# Nanobody design against ribonuclease VapC

Target, ribonuclease VapC from an Alphaproteobacteria bacterium: MLRACARFRLRHVEGPHGYGRCGRLGSQPSQGAPFLLIDSDVVIGFLRGRAPAREAISKQHPVRISTVTYMEVAQGVRNRQELQLFRWTVRTYGWRILPLTEEIGSRAISYVEEYALSHGMRMGDALVAASAVVSGLGLLTGNVRHYRFLPGLALERYDPAGRSV

Starting nanobody (both chains numbered sequentially): DVQLQASGGGSVQAGGSLRLSCVASQNIDIDDLMGWYRQVPGSQRERVALISGSRIRYAGSVEGRFTISRDNAKNSIYLQMNNLKPEDSAVYYCRALVDRAYWGQGTQVTVSS

Predicted starting complex, target first:
């Protein structure tokens, strides 16, 4: 199905000064929202009506989650109604569930071999991180300590209290 | 199975411009994440520019010089590279994230001093 091609707006097409941001070291905040894989704590917060989770998820078009995240959310629901809300949400809003591929499995094995003894990395977190890295996505999570030590994984912090950004 | 064909590489002097093209073998959803990566021998591929729907992100080293665009009718993305520097010399790959990542074969860009 062809969708209407939205005219993208590029700040760099408008010139290097369109963002107007001076000398801030590190990343320039002048680009659009990052492309993110959404972790289970954010999804659960969304299902439960938490404003920070809803704000964060509203920036993703589409929302992308790993297969591991889908299973973690399904395990973490309080009741059948919440599970049905999750299924309805995924279907209705076209959330993308990224499969566990051979490349993701391979990367997760490497993560566990390198970081399980040194940092307590668990299998689920390794698969989520591998899904993000292999797919070229950052990861939105409140569990930044689980991932902060991984090189090459862009993390976006989710604060369920609403003070993160 | 998605096949991607990148083209438009070549040799230019520093300060010059090139335009890369990437055509997908089948229809790609506008919201699928597409982009350009580059690689010099002995290094990891690095992200250059990404596009999904109307959202675009660039690597800091190319921001303001490179422009990614998409033509859904032609199943294509493009990379307009202006003010090229020798550091931009690399093999450029297009990539599409659909159900998984699919890669093009790459096109060489060489920028001489």
């Amino acid at each position: 199905m062809l969708r209407a091609c939205a005219r993208f707006r590029l700040r760099h097409v408008e010139g290097p000064h369109g963002y107007g941001r001076c000398g801030r070291l590190g990343s320039q905040p002048s680009q659009g929202a990052p492309f993110l894989l959404i972790d289970s704590d954010v999804v659960i917060g969304f299902l439960r009506g938490r404003a920070p989770a809803r704000e964060a998820i509203s920036k993703q078009h589409p929302v992308r989650i790993s297969t591991v995240t889908y299973m973690e959310v399904a395990q973490g629901v309080r009741n059948r109604q919440e599970l049905q809300l999750f299924r309805w949400t995924v279907r209705t809003y076209g959330w993308r569930i990224l499969p566990l591929t051979e490349e993701i499995g391979s990367r997760a094995i490497s993560y566990v071999e390198e970081y399980a003894l040194s940092h307590g990395m668990r299998m689920g977190d390794a698969l989520v991180a591998a899904s993000a890295v292999v797919s070229g996505l950052g990861l939105l999570t409140g569990n930044v300590r689980h991932y902060r030590f991984l090189p090459g994984l862009a993390l976006e912090r989710y604060d369920p209290a609403g003070r993160s950004v | 199975d998605v096949q991607l064909q990148a083209s438009g590489g070549g040799s230019v002097q520093a300060g010059g411009s090139l335009r890369l093209s990437c055509v997908a073998s089948q229809n790609i959803d506008i919201d699928d994440l597409m982009g350009w990566y580059r690689q010099v021998p002995g290094s990891q591929r690095e992200r250059v520019a990404l596009i999904s729907g109307s959202r675009i992100r660039y690597a800091g080293s190319v921001e303001g010089r490179f422009t990614i665009s998409r033509d859904n009718a032609k199943n294509s993305i493009y990379l307009q590279m202006n003010n090229l520097k020798p550091e931009d010399s690399a093999v450029y790959y297009c990539r599409a994230l659909v159900d998984r990542a699919y890669w093009g074969q790459g096109t060489q860009v060489t920028v001489s001093s």

All structures here were computed rather than measured, so every effect on binding is a prediction.

Variant 1. Leu50→Arg/Arg57→Ala outperformed the starting design in silico. In CDR2, Leu50 had packed against target Phe35. Arg50 kept that contact and added a hydrogen bond to the target's Gly136 backbone, as its long stem and polar tip allow. Ala57 still touched target Pro34 and Phe35 but gave up the arginine's contacts with Gln31 and Gly32. The nanobody shifted, losing hydrogen bonds to target Gln31 and Ala33 and gaining others to Arg64 and Val134. Neither swap could be credited alone, and both were carried into the new parent.

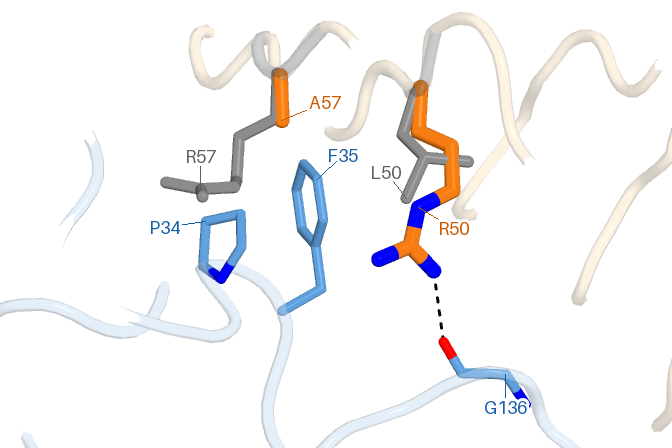
Leu50→Arg/Arg57→Ala near target Pro34, Phe35 and Gly136, with the old binder laid onto the new pose; old side chains are gray, new ones orange and target residues blue. These views use one predicted model apiece and draw its polar contacts as dashes; the text goes by what most predictions agree on, which may be fewer bonds.

Variant 2. Leu97→Gln underperformed the parent in silico. This CDR3 leucine had packed against target Ser135 and Leu137, whereas glutamine kept only Ser135. The nanobody's Arg95 also lost its hydrogen bond to the target's Ser135 backbone. A polar amide was probably a poor partner for the hydrophobic Leu137.

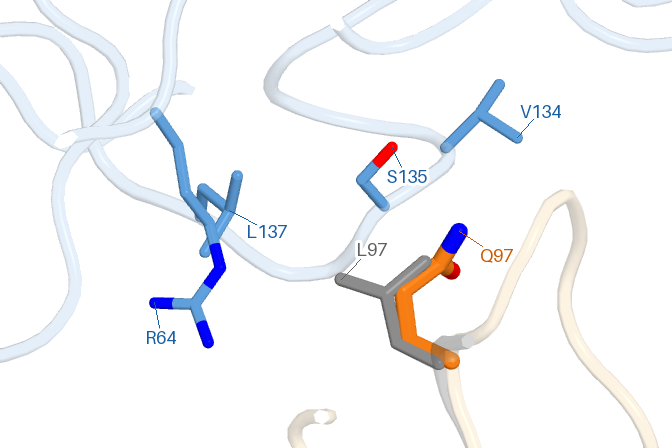
Leu97→Gln with target Arg64, Val134, Ser135 and Leu137.

Variant 3. Asp31→Glu/Arg55→Tyr was predicted to be damaging. In CDR1, the longer Glu31 kept the backbone hydrogen bond to target Arg64 but lay against His61 instead of Pro62. In CDR2, Tyr55 still packed on target Pro34 and Phe35 but lacked the arginine's hydrogen bonds to the Pro34 and Lys59 backbones. The nanobody's Ser52 also lost its bond to target Arg64, and its Ala57 left Phe35. These losses may explain the decline, though the swaps were not separated.

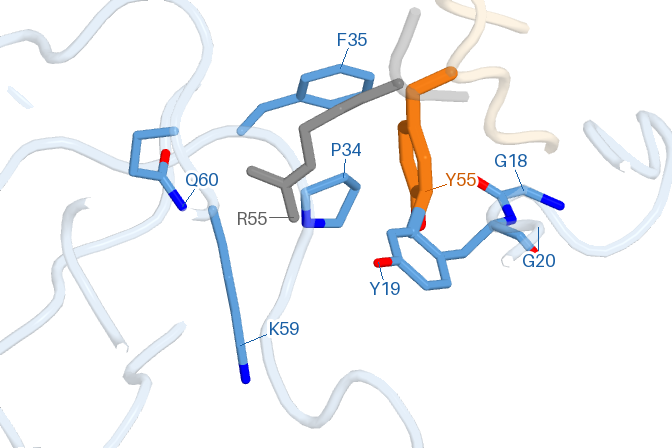
Arg55→Tyr among target residues including Pro34, Phe35, Lys59 and Gln60.

Variant 4. Leu33→Met underperformed by a wide margin in silico. Both side chains packed against target Phe35 from CDR1, so the contacts did not explain the result. The pose moved, and one possibility is that branched leucine fitted here better than flexible methionine.

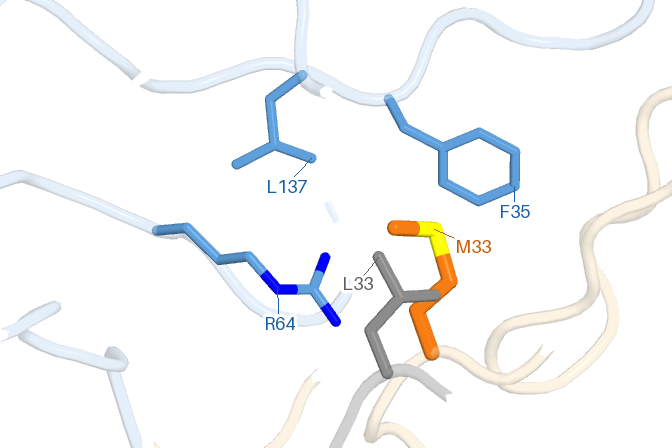
Leu33→Met with target Phe35, Arg64 and Leu137.

Variant 5. Ser54→Ile was predicted to be tolerated, with no real gain. Neither residue at this CDR2 position touched the target consistently, so the added hydrophobic bulk apparently found no partner. The parent was retained.

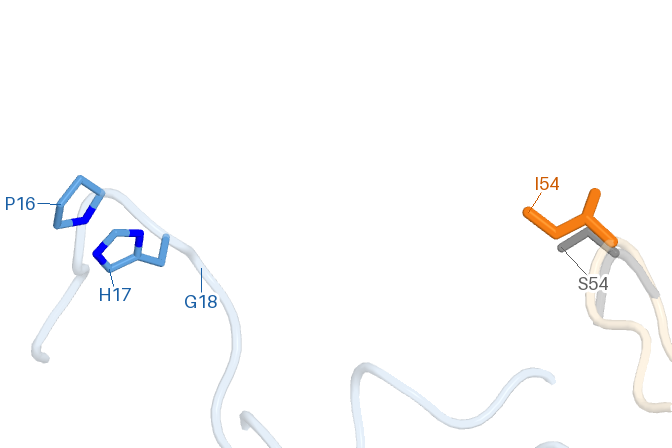
Ser54→Ile near target Pro16, His17 and Gly18.

Variant 6. The prediction for Asp32→Leu/Leu33→Ile was severely damaging. In the parent, Asp32 formed a salt bridge with target Arg96 and Leu33 packed on Phe35. The variant could not be placed reliably on the target. Leucine cannot pair with a charge, and isoleucine branches closer to the backbone than leucine, so either change could have disturbed CDR1.

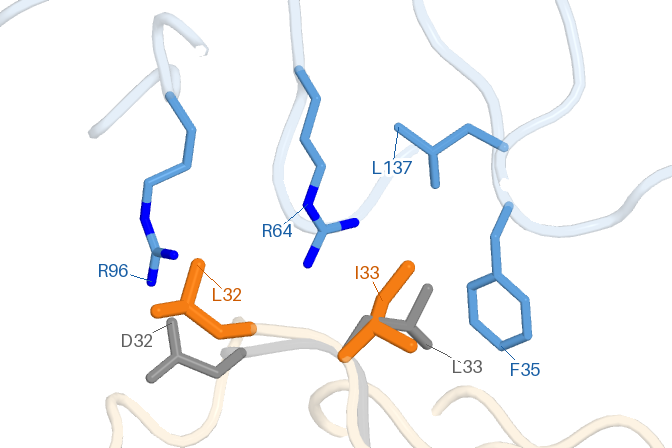
Asp32→Leu/Leu33→Ile laid onto the parent's pose, with target Phe35, Arg64, Arg96 and Leu137.

Variant 7. Leu33→Asp/Ser54→Val fell far below the parent in silico. No dependable binding arrangement emerged. Position 54 had made no lasting contact and had accepted isoleucine, so suspicion fell mainly on Asp33, which replaced a hydrophobic partner of target Phe35 with a short, charged group.

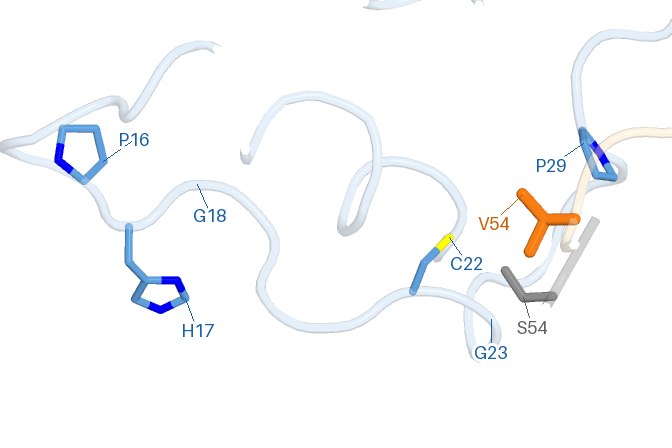
Ser54→Val with nearby target residues including Pro16, His17 and Gly18.

Variant 8. Leu97→Phe/Asp99→Ser was predicted to be strongly damaging. Leu97 had rested against target Ser135 and Leu137, while Asp99 only grazed target Leu98 and Pro99. The variant's pose was too uncertain to interpret. A rigid ring may have crowded the leucine's site, but removing the CDR3 charge could also have mattered.

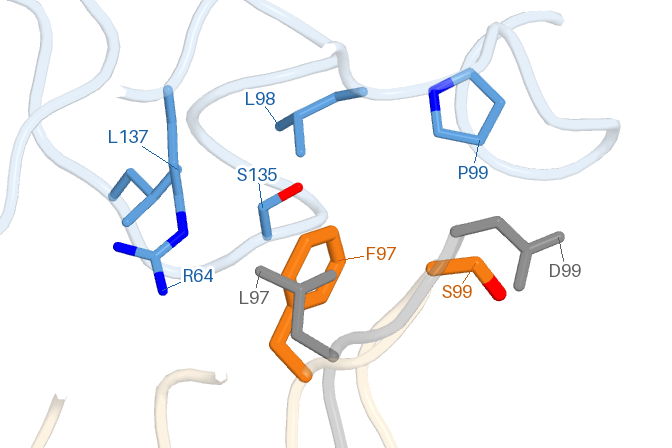
Leu97→Phe/Asp99→Ser with target Arg64, Leu98, Pro99, Ser135 and Leu137.

Variant 9. In silico, Ile56→Tyr/Leu97→Gln greatly underperformed the parent. Gln97 again lost the contact with target Leu137. In CDR2, Ile56 had just brushed target Phe35, whereas Tyr56 made a backbone-to-backbone hydrogen bond with target His12 in a shifted pose. The drop exceeded that of Gln97 alone, suggesting that tyrosine added a cost despite the new bond.

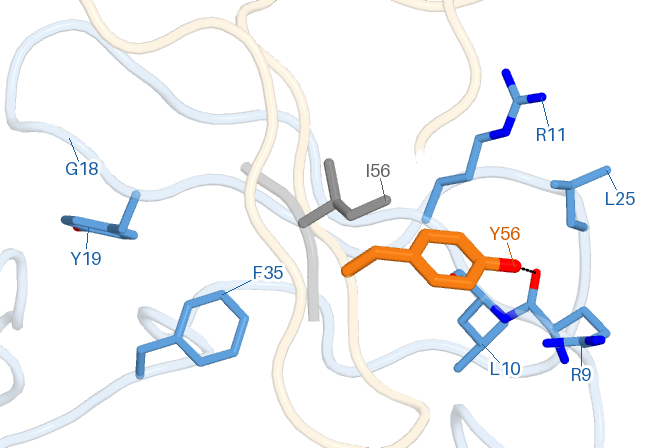
Ile56→Tyr among target residues including Arg9, Leu10, Arg11 and Phe35.

Variant 10. Leu33→Tyr/Arg50→Tyr was expected to be highly damaging. Both parental residues had packed against target Phe35, and Arg50 had also bonded to the Gly136 backbone. The variant had no convincing placement. Although aromatic rings can stack with phenylalanine, two bulky tyrosines may not have fitted around this one.

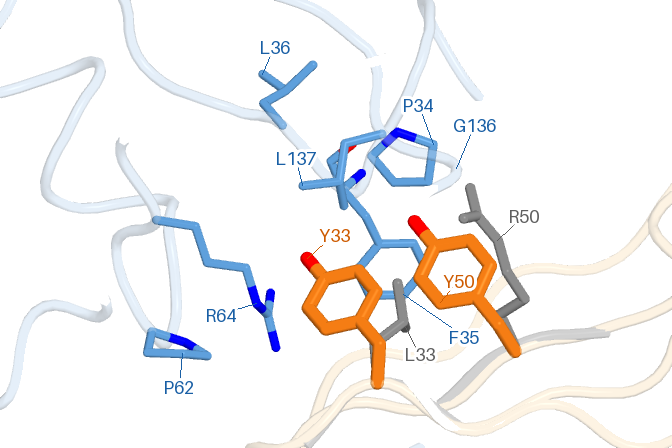
Leu33→Tyr/Arg50→Tyr laid onto the parent's pose, with target residues including Phe35, Arg64, Gly136 and Leu137.

Variant 11. Ile51→Val performed about as well as the parent in silico. Neither side chain at this CDR2 position made a persistent target contact, which probably explains why removing one carbon mattered little. The swap was not kept.

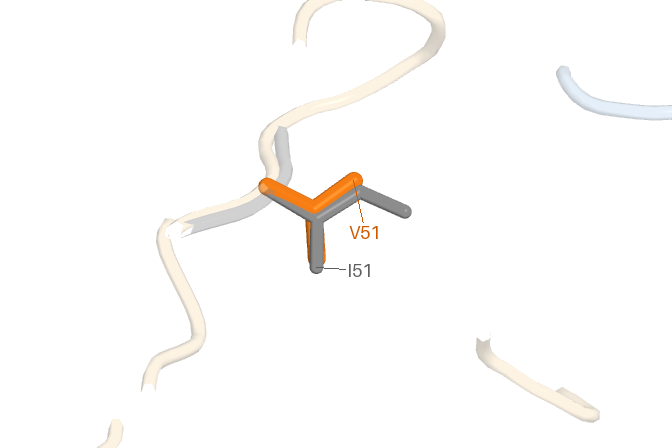
Ile51→Val with the old binder laid onto the new pose and no target residue close enough to draw.

Variant 12. Ser52→Glu/Arg95→Ser was predicted to be advantageous. In CDR2, Ser52 had touched target Phe35 and hydrogen-bonded to Arg64 and the His61 backbone. Glu52 packed against Phe35 and Pro62 and formed a salt bridge with Arg64, supplying a complementary charge. In CDR3, Ser95 gave up the arginine's bonds to the target's Val134 and Ser135 backbones, while the nanobody's Leu97 gained contact with Arg64. The salt bridge was a plausible source of the gain, but neither swap was tested alone. Both entered the parent.

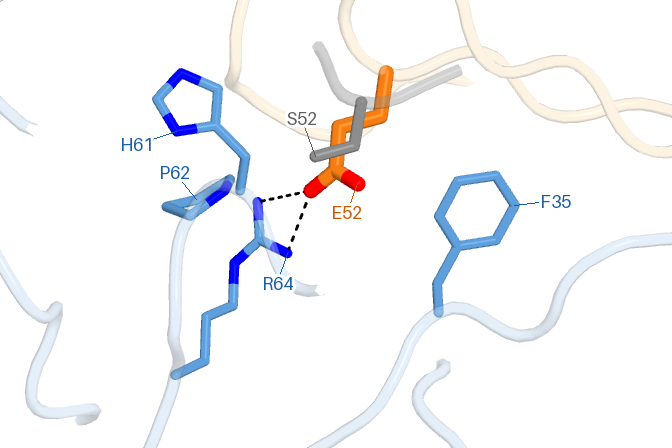
Ser52→Glu with target Phe35, His61, Pro62 and Arg64.

Variant 13. Ala101→Val outperformed that parent in silico. The CDR3 alanine had scarcely reached target Val134 and Ser135, whereas valine packed against Ser135. The nanobody's Asp99 also settled against target Pro99. The two extra methyl groups probably filled space beside the target's helix, and this variant became the parent.

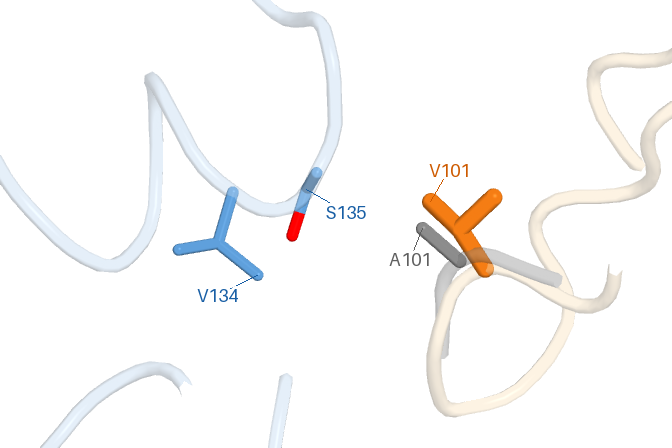
Ala101→Val beside target Val134 and Ser135.

Variant 14. Asp31→Glu/Glu52→Trp was predicted to do major damage. Asp31 had packed on target Pro62 and bonded through its backbone to Arg64, while Glu52 had paired with Arg64 beside Phe35 and Pro62. No trustworthy pose was found. Tryptophan removed the charge and added bulk, a plausible cause, although Glu31 had also appeared in an earlier decline.

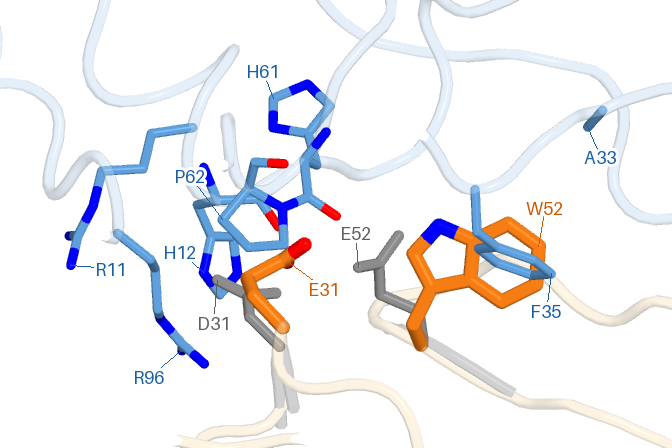
Asp31→Glu/Glu52→Trp laid onto the parent's pose, with target residues including Phe35, His61, Pro62 and Arg96.

Variant 15. Asp29→Glu/Leu33→Asn underperformed in silico. In CDR1, Glu29 preserved the salt bridge with target Arg96, but the polar Asn33 only skimmed Phe35 and Arg64, losing leucine's packing on the ring. The shifted nanobody gained contacts with target Phe8 and Arg11 and lost the one with Pro99. Poorer packing on Phe35 seemed the likelier cause.

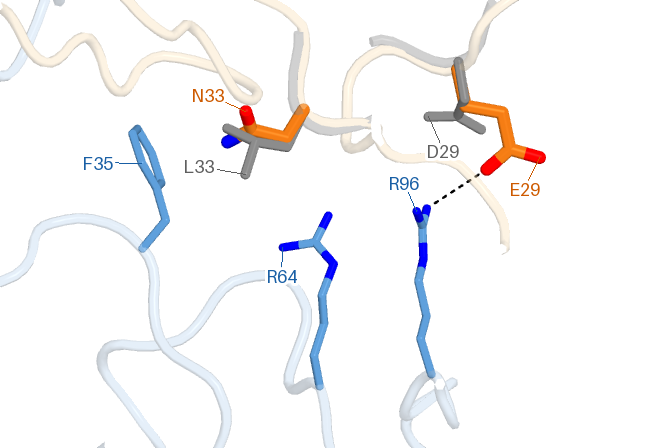
Asp29→Glu/Leu33→Asn near target Phe35, Arg64 and Arg96, with the old binder laid onto the new pose.

Variant 16. For Glu52→Trp/Arg100→Tyr, the predicted damage was large. The swaps replaced the acidic partner of target Arg64 and a CDR3 arginine that had packed against target Thr101. The variant's position on the target remained unresolved. Both Trp52 variants had now behaved this way, which implicated that swap without isolating it.

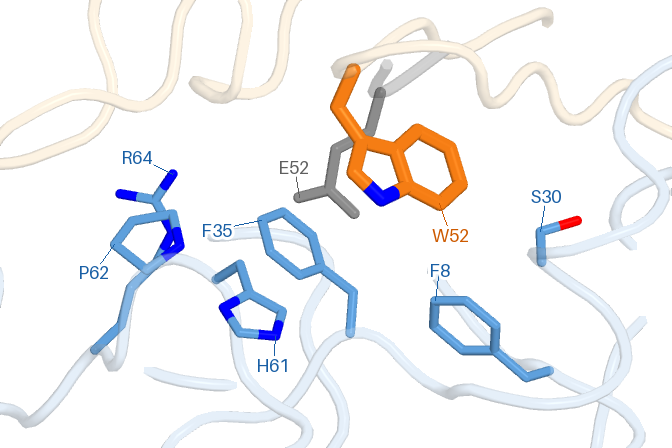
Glu52→Trp with target residues including Phe35, His61, Pro62 and Arg64.

Variant 17. Asp29→Glu alone was predicted to be tolerated, leaving performance about level. Asp29 had formed a salt bridge with target Arg96, whereas Glu29 made only glancing contact here. That bridge therefore seemed dispensable, and Asn33 looked more clearly responsible for the decline in variant 15. The parent was kept.

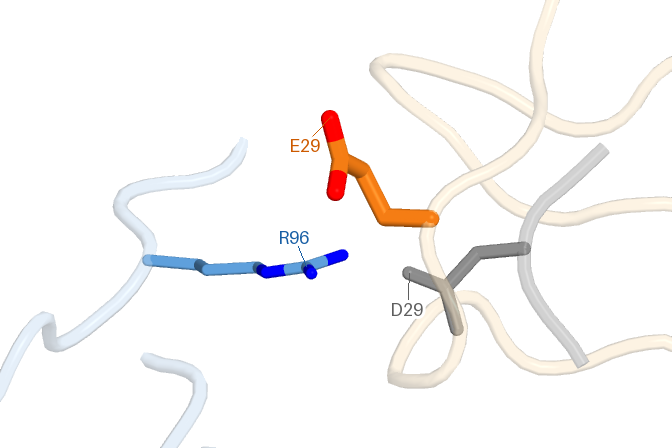
Asp29→Glu beside target Arg96.

The best design was variant 13, carrying Leu50→Arg/Ser52→Glu/Arg57→Ala/Arg95→Ser/Ala101→Val. It far outperformed the starting nanobody in silico, and its interface was modeled with confidence.

Final sequence: DVQLQASGGGSVQAGGSLRLSCVASQNIDIDDLMGWYRQVPGSQRERVARIEGSRIAYAGSVEGRFTISRDNAKNSIYLQMNNLKPEDSAVYYCSALVDRVYWGQGTQVTVSS

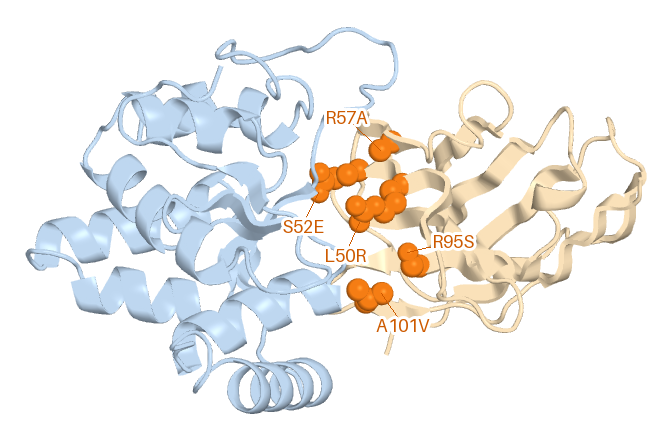
The whole final complex, with the target pale blue, the binder pale orange and side chains that differ from the start as orange spheres.

The predictions favored an interface built around target Phe35, contacted by the nanobody's Leu33, Arg50, Glu52, Arg55 and Ala57. Position 33 appeared to need leucine specifically: even methionine did much worse, and every other replacement belonged to a poorer design. Arginines at binder positions 47, 50 and 55 combined reach with hydrogen bonding, the first two to the target's Gly136 backbone and the last to that of Pro34.

The favored design met the target's arginines with acidic side chains, Glu52 at Arg64 and Asp32 at Arg96, while its Asp31 packed on target Pro62 and bonded to Arg64 through the backbone. In CDR3, the predictions preferred medium-sized aliphatic residues, Leu97 against target Arg64, Ser135 and Leu137, and Val101 against Ser135. Binder positions 29, 51 and 54 tolerated the single swaps tried.

The predictions argued against polar residues at binder positions 33 and 97 and against removing the acids at 32 and 52. They also counseled caution with new aromatic rings at this interface, since every variant that introduced one did worse, though always alongside a second swap.